Side-chain substitutions in a minibinder against a YbaB/EbfC family protein

The target is an Actinomycetes protein of the YbaB/EbfC DNA-binding family.

Target sequence: MDESILDPGGARARLAAWKGRIDKLAADTQAMSDRFQAVRITANDSTGLTEVTIDSTGALVDLKLTDRIQRVAPAVVAQTIMATLGEARTRLAERSQEIIAETVGTESATARAVSDSVGRHLRGDPPPKRPSAPDEDDGDYDTRSYLGGR

The site is a long helical surface, mixing hydrophobic and charged side chains, bordered by the target's loop-rich C-terminal tail. A 63-residue minibinder lays two helices against it.

Starting binder sequence: SNIAADAIRAQVGILQRALRRLGRLAARLERKLRADPGDRDSQAYLDDTRRIMRELRRMIAAA

Structure prediction before any mutation:
């Protein structure tokens, strides 16, 4: 029973502390969003044909080819670009986990929602009709023990 | 990006749930104060609860 939430003895201090945790979560989430917007991953093939750069969604934002493509069949160039893009996407997944850990932490409901979104983008899955929001699992802050389940 | 938007959307969901729970708390405090209007401690708690609800609404609107 959460009768303690109506008891004003100490309740105002607990409410203020809880609000402080919400403010920190909001600041950490904004920091994470800003860092994702700045992400650029650059990868090169081992034979010096191509350099690809992708953003945080996995979208190709730059593509460079060297003069060496003139000595290679066009199909091999295309295959090399696609392979290099795959490598860049693997690095993006790793970088995304680092950003999540450094901002909101790996155990937050926000971290789970963002990790699911990164996975969907990298696999090419369609967005879900209802996104994986953390509103039913809020273990990264203590609203359940303070505000109760009502 | 879609990932950045998903992070913000997750935060908004958390804030909206917290706002709903504070609304229920405020309603219970209002009922308590109708039964005992001189309870200054409960009035201060309600005032704080309402102030925080306004802050959360601003955060949601800014997201």
């Amino acid at each position: 029973m959460d009768e303690s939430i109506l008891d004003p003895g100490g309740a105002r201090a607990r409410l203020a502390a809880w609000k402080g945790r919400i403010d920190k979560l909001a600041a950490d989430t904004q920091a994470m969003s800003d860092r994702f917007q700045a992400v650029r991953i650059t990868a090169n093939d081992s034979t010096g044909l191509t350099e690809v750069t992708i953003d945080s969604t996995g979208a190709l934002v730059d593509l460079k080819l060297t003069d060496r493509i003139q000595r290679v069949a066009p199909a091999v160039v295309a295959q090399t670009i696609m392979a290099t893009l795959g490598e860049a996407r693997t690095r993006l997944a790793e970088r995304s986990q680092e950003i999540i850990a450094e901002t909101v932490g790996t155990e937050s409901a926000t971290a789970r929602a963002v990790s699911d979104s990164v996975g969907r983008h990298l696999r090419g899955d369609p967005p879900p009709k209802r996104p994986s929001a953390p509103d039913e699992d809020d273990g990264d802050y203590d609203t359940r023990s303070y505000l109760g389940g009502r | 990006s879609n990932i950045a938007a998903d992070a913000i959307r997750a935060q908004v969901g958390i804030l909206q749930r917290a706002l709903r729970r504070l609304g229920r708390l405020a309603a219970r405090l209002e009922r308590k104060l109708r039964a005992d209007p001189g309870d200054r401690d409960s009035q201060a708690y309600l005032d704080d609860t309402r102030r925080i609800m306004r802050e959360l609404r601003r955060m949601i609107a800014a997201a």

At the outset, the binder's first helix runs from target F36 past target W18, and its second lies along target R12, L15 and K19. Every structure and every effect on binding described here is computed rather than measured. Each design is made from and compared with the current lead, which at first is the starting sequence.

What does R21->T, in the first helix, do to the ranking? It leaves it about level. Arginine and threonine both rest against target L147, which suggests that this contact needs neither length nor positive charge. The starting sequence remains the current lead.

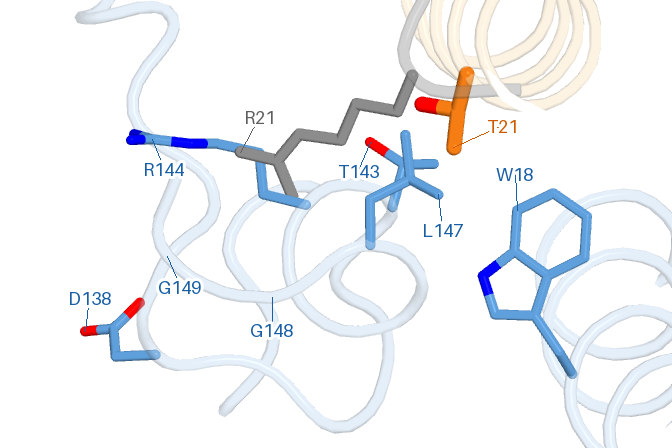
R21->T, with the old side chain in gray, the new one in orange, and target residues including W18, D138 and L147 in blue. In every panel, a dashed line is a polar contact in that particular model; some don't hold up in repeat predictions, and the text doesn't count them.

How does M59->Q fare in the second helix? Computed binding is essentially unchanged. Methionine only grazes target K19, I22, D23 and A26, and glutamine just brushes K19 and D23. The position seems too peripheral for the added polarity to matter, and methionine stays.

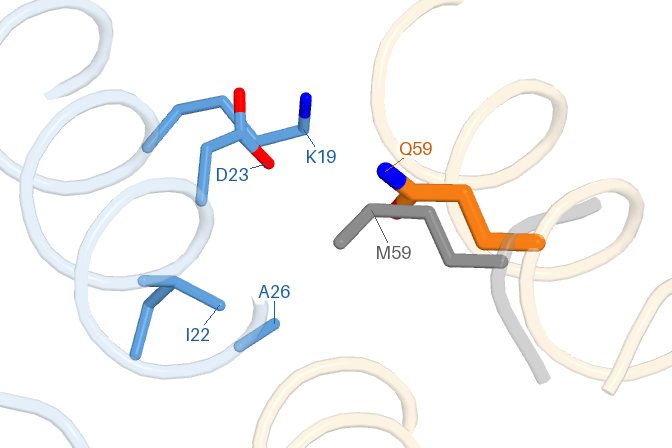
M59->Q near target K19, I22, D23 and A26.

What follows from A10->I, in the first helix? Predicted affinity is higher. Alanine touches target P134 in the tail, while isoleucine also reaches target A113 on a helix, so the larger hydrophobic group plausibly fills space between the two. Nearby, binder A4 and Q11 gain hydrogen bonds to target S33 and the A26 backbone, respectively. This design becomes the current lead.

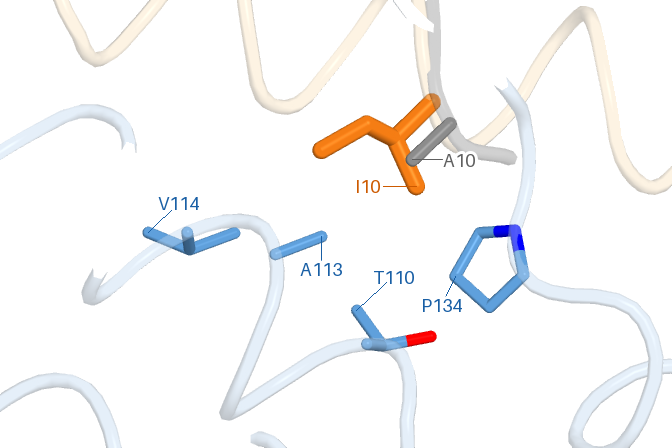
A10->I with target T110, A113, V114 and P134.

Where does N2->Q/I3->W, at the binder's N-terminal end, rank? It ranks lower and is set aside. Loop position 2 hardly meets the target in either form. Tryptophan keeps the isoleucine's partners, target F36, V118 and H121, and adds S56, L92 and L122, but hydrogen bonds from binder Q11 and R28 are lost. The bulky ring may disturb the seating of the helix, though neither substitution is tested alone.

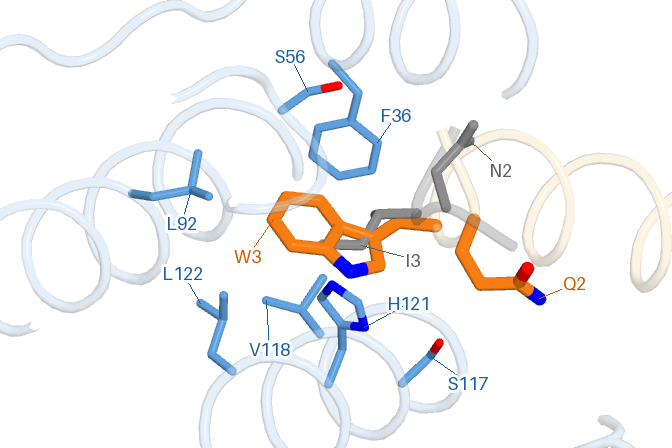
N2->Q/I3->W with target F36, S56, L92, V118, H121 and L122.

Does A4->R, early in the first helix, raise or lower computed binding? It lowers it. Arginine still contacts target S33 and Q37, but binder I8 leaves target S33 and binder R17 loses its salt bridge to target D135. A long side chain probably fits poorly where the helices approach closely, so alanine is retained.

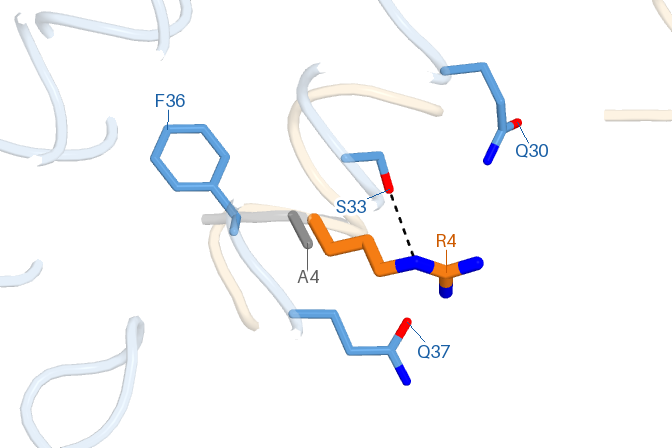
A4->R beside target Q30, S33, F36 and Q37.

What about N2->D/K32->L, at opposite ends of the first helix? The pair scores about even with the current lead and is not kept. Aspartate settles against target H121, while position 32 trades target L147 for R150. Either these edge contacts count for little or their effects cancel.

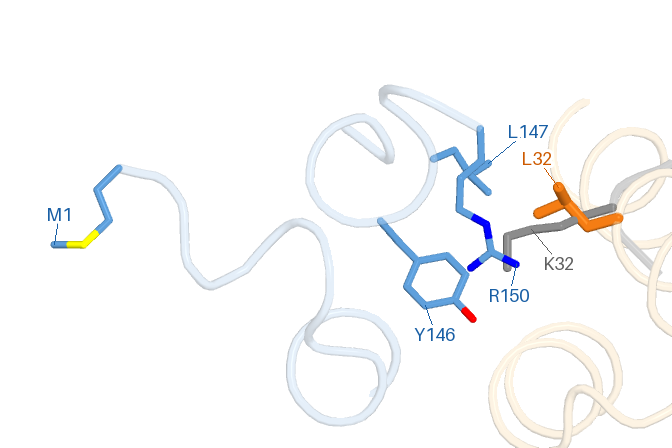
K32->L with target M1, Y146, L147 and R150.

How does the calculation treat Q11->H/R17->T, midway along the first helix? It disfavors the pair. Histidine stays against target A26 and T29 but lacks glutamine's hydrogen bond to the A26 backbone. Threonine makes no lasting contact, whereas arginine bonds to the backbone of target A133 and P134 and pairs with D135. The binder also shifts. The lost polar links are a likely cause, though the cost cannot be divided between the substitutions.

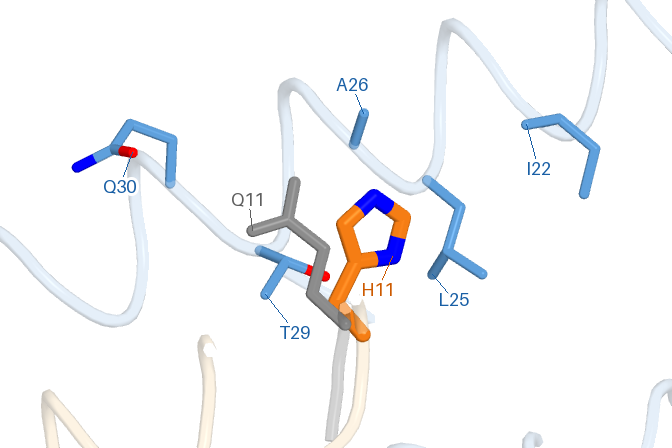
Q11->H near target L25, A26 and T29.

What happens with T49->Y, in the second helix? The design scores below the current lead. Threonine only skims target L15, while tyrosine lies against it and hydrogen-bonds to target Y141. Elsewhere, however, binder R28, K32 and D41 lose their links to target T143, L147 and P8, respectively. Making room for the ring appears to cost more than it returns.

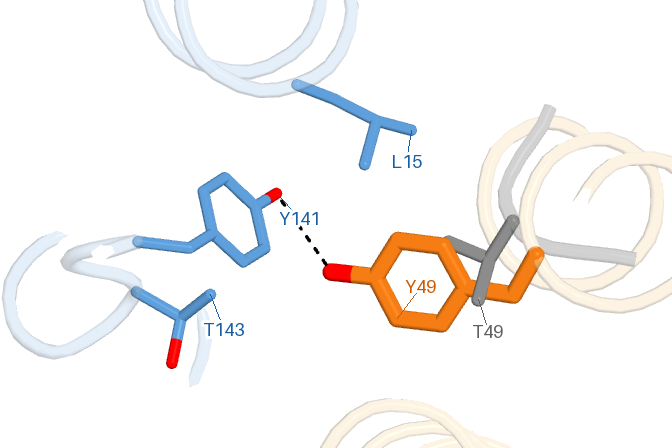
T49->Y with target L15, Y141 and T143.

And I3->V/D48->N, a conservative substitution in each helix? Predicted affinity is lower. Valine meets the same target residues as isoleucine, F36, V118 and H121, with a smaller side chain. Neutral asparagine touches target L15 but gives up the salt bridge to target R12, which also parts from binder A44 and Y45. The lost charge pair is a reasonable suspect, although valine may contribute.

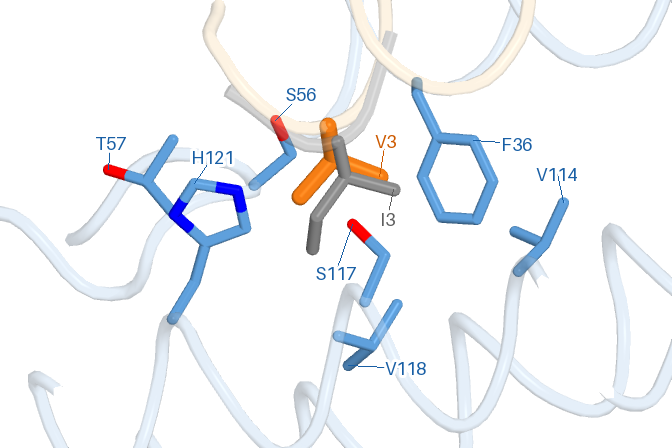
I3->V among target F36, V118 and H121.

Which way does A7->S/R28->Y, both in the first helix, move the design? Computed binding goes down. Serine touches target S33 just as alanine does. Arginine hydrogen-bonds to target T143 and the backbone of L147 and R150, whereas tyrosine moves to target G148 and G149, bonding to the latter's backbone. Other tail contacts fall away too, so a loosened tail may be responsible, but the serine cannot be excluded.

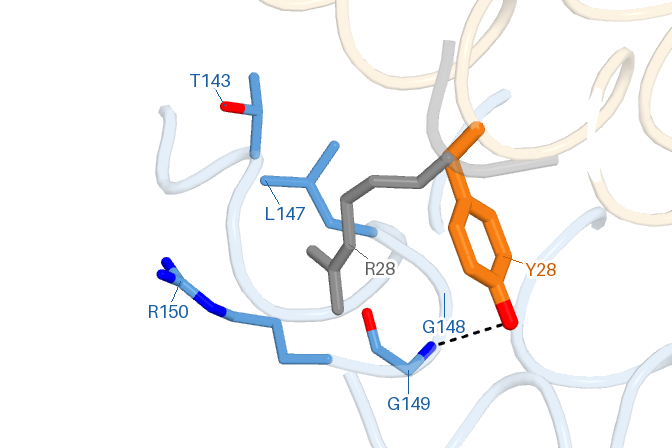
R28->Y with target T143, L147, G148, G149 and R150.

What does A7->V do on its own? It is favored by the calculation. Where alanine reaches only target S33, valine nestles among T29, M32, S33, F36 and V114, and binder Q11 gains a hydrogen bond to target T29. A compact, branched side chain seems to fill a largely hydrophobic hollow. V7 joins I10 in the current lead.

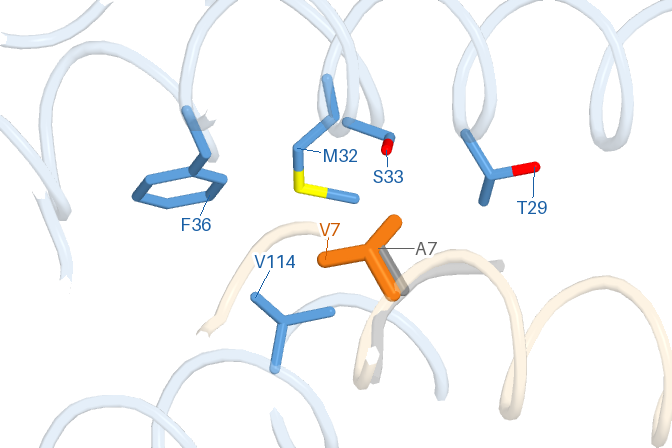
A7->V among target T29, M32, S33, F36 and V114.

How does the second helix take A44->W/I52->W? The design ranks far lower. Position 44 still touches target R12, and position 52 keeps target K19 while exchanging L15 for I22. The salt bridges from binder D48 to target R12 and from binder E55 to target K19 both disappear. One or both rings may crowd these charged partners apart.

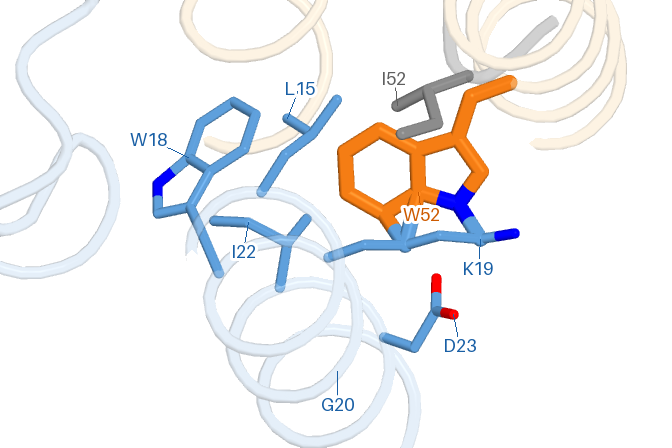
I52->W near target L15, W18, K19 and I22.

What is the effect of A4->N? It scores below the current lead. Asparagine hydrogen-bonds to target S33 but lacks alanine's contact with F36. Binder V7 and Q11 lose links to target T29, and binder I8 again leaves target S33. Since arginine is also disfavored, the likely requirement here is smallness.

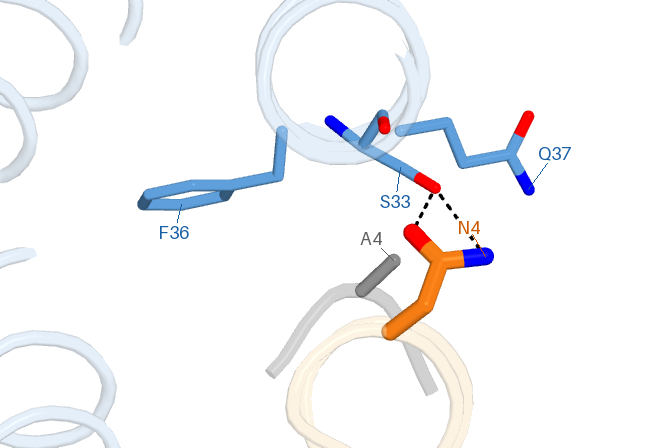
A4->N beside target S33, F36 and Q37.

What comes of I3->Y/R21->Y? Computed binding drops steeply. At position 3, tyrosine keeps target F36 but abandons S56, V118 and H121 for S96. At position 21, contact moves from target D138 and Y141 to M1. The binder changes its placement, and its I10 loses target V114 and P134. The earlier tryptophan design hints that position 3 resists large rings, but neither design isolates that effect.

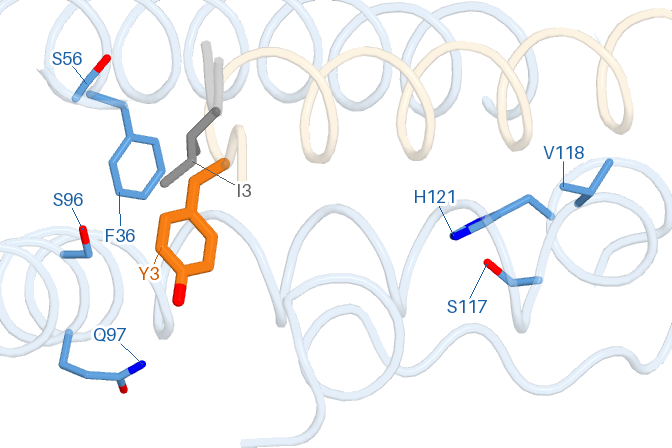
I3->Y with target F36, S56, S96, V118 and H121.

Where does the single substitution R21->V land? It roughly ties the current lead, which stays. Arginine's hydrogen bond to the target D138 backbone goes, as does the salt bridge between binder R17 and target D135. Valine instead touches target W18, T143 and L147, perhaps making up the difference through nonpolar contact.

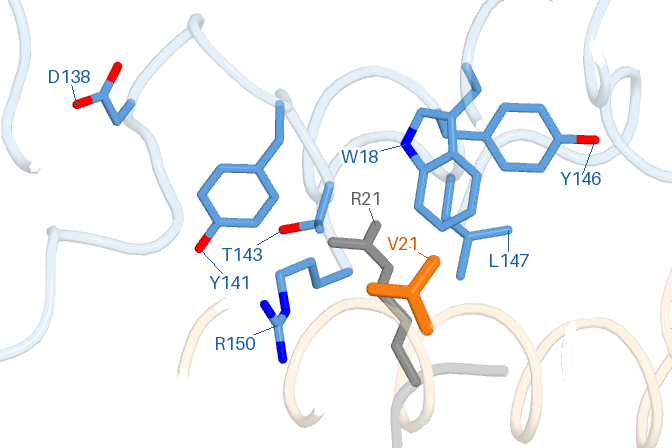
R21->V with target W18, D138, Y141, T143 and L147.

And R21->M? Predicted affinity holds about steady, and arginine is kept. Methionine, long but uncharged, lies against target T143 and L147 in place of D138 and Y141. Together with threonine and valine, it suggests that the tail can accommodate quite different side chains here.

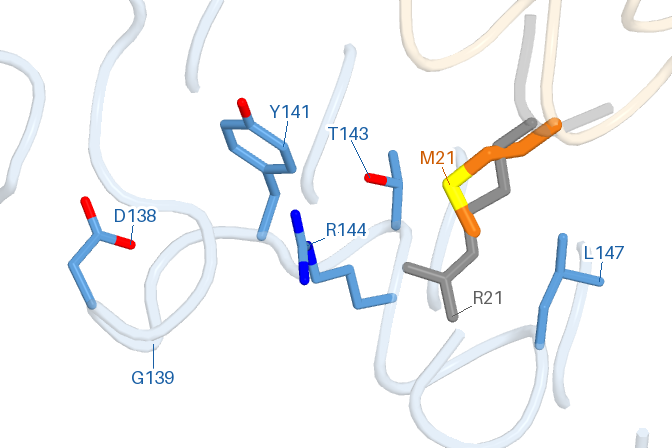
R21->M with target D138, Y141, T143 and L147.

How does V7->W compare with the current lead? It scores far below it. Tryptophan keeps target T29 and M32 but loses S33, F36 and V114, reaching T103, V104 and E107 instead. The binder is displaced, with its I3 leaving target V118 and H121. The hollow that accepts valine appears too small for an indole ring.

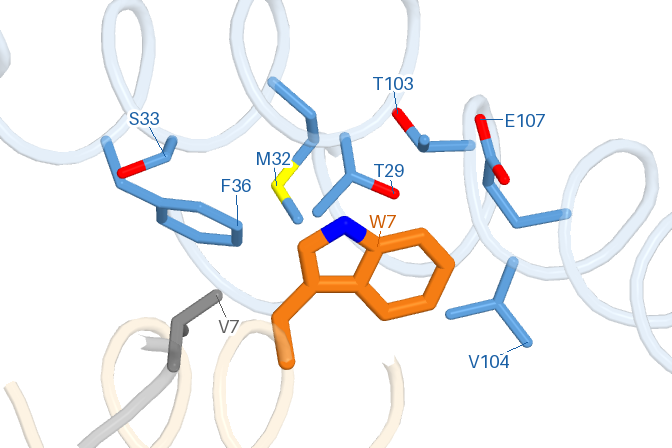
V7->W with target T29, M32, F36, T103, V104 and E107.

What does N2->S/L56->W bring? Computed binding goes up, and both substitutions are carried forward. Serine, like asparagine, merely brushes target T57 and H121. In the second helix, leucine touches only target K19, whereas tryptophan spreads over W18, K19 and I22 and hydrogen-bonds to D23. Its broad ring and NH group seem suited to a hydrophobic patch with an acidic rim. The contacts point to tryptophan, though it is not tested separately.

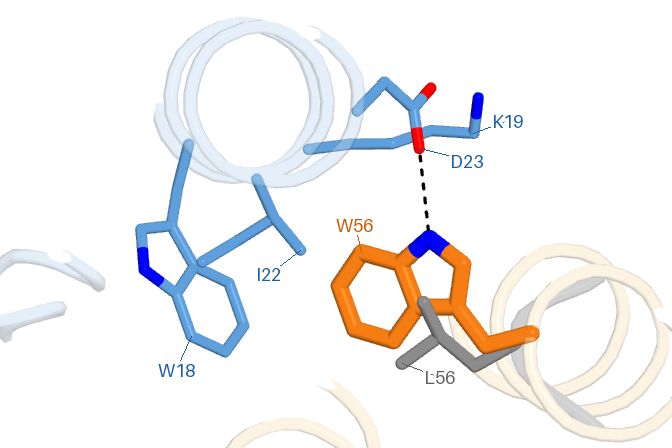
L56->W with target W18, K19, I22 and D23.

The best design overall carries N2->S/A7->V/A10->I/L56->W. It ranks far above the start, and its interface is predicted with confidence.

Final binder sequence: SSIAADVIRIQVGILQRALRRLGRLAARLERKLRADPGDRDSQAYLDDTRRIMREWRRMIAAA

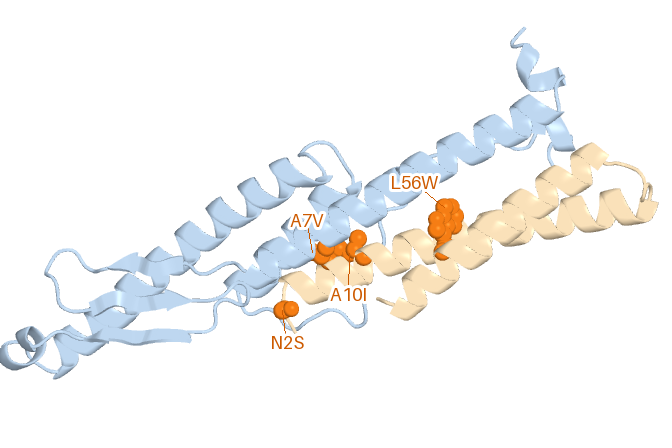
The whole final complex, with the target in pale blue, the binder in pale orange, and side chains that differ from the start as orange spheres.

What, then, does this target want from a binder? Along the first helix, the predictions favor medium-sized, branched hydrophobic side chains: I3 against target F36, V118 and H121, V7 in the hollow by target M32, F36 and V114, and I10 between target A113 and P134. Binder position 4 does best as alanine. On the second helix, they favor I52 beside target L15 and K19 and, most likely, tryptophan at position 56 over target W18 and I22.

The predictions also favor keeping the polar links, though that evidence comes mostly from paired substitutions: binder Q11 to target A26 and T29, binder R17 and R28 to the target's tail, and binder D48 and E55 to target R12 and K19. Binder positions 21 and 59, and perhaps 2 and 32, allow more freedom. Designs with large aromatics at binder positions 3, 7, 28 or 49, or at 44 and 52 together, are disfavored. Added bulk is expected to help where it fills available space and leaves the surrounding interface largely in place.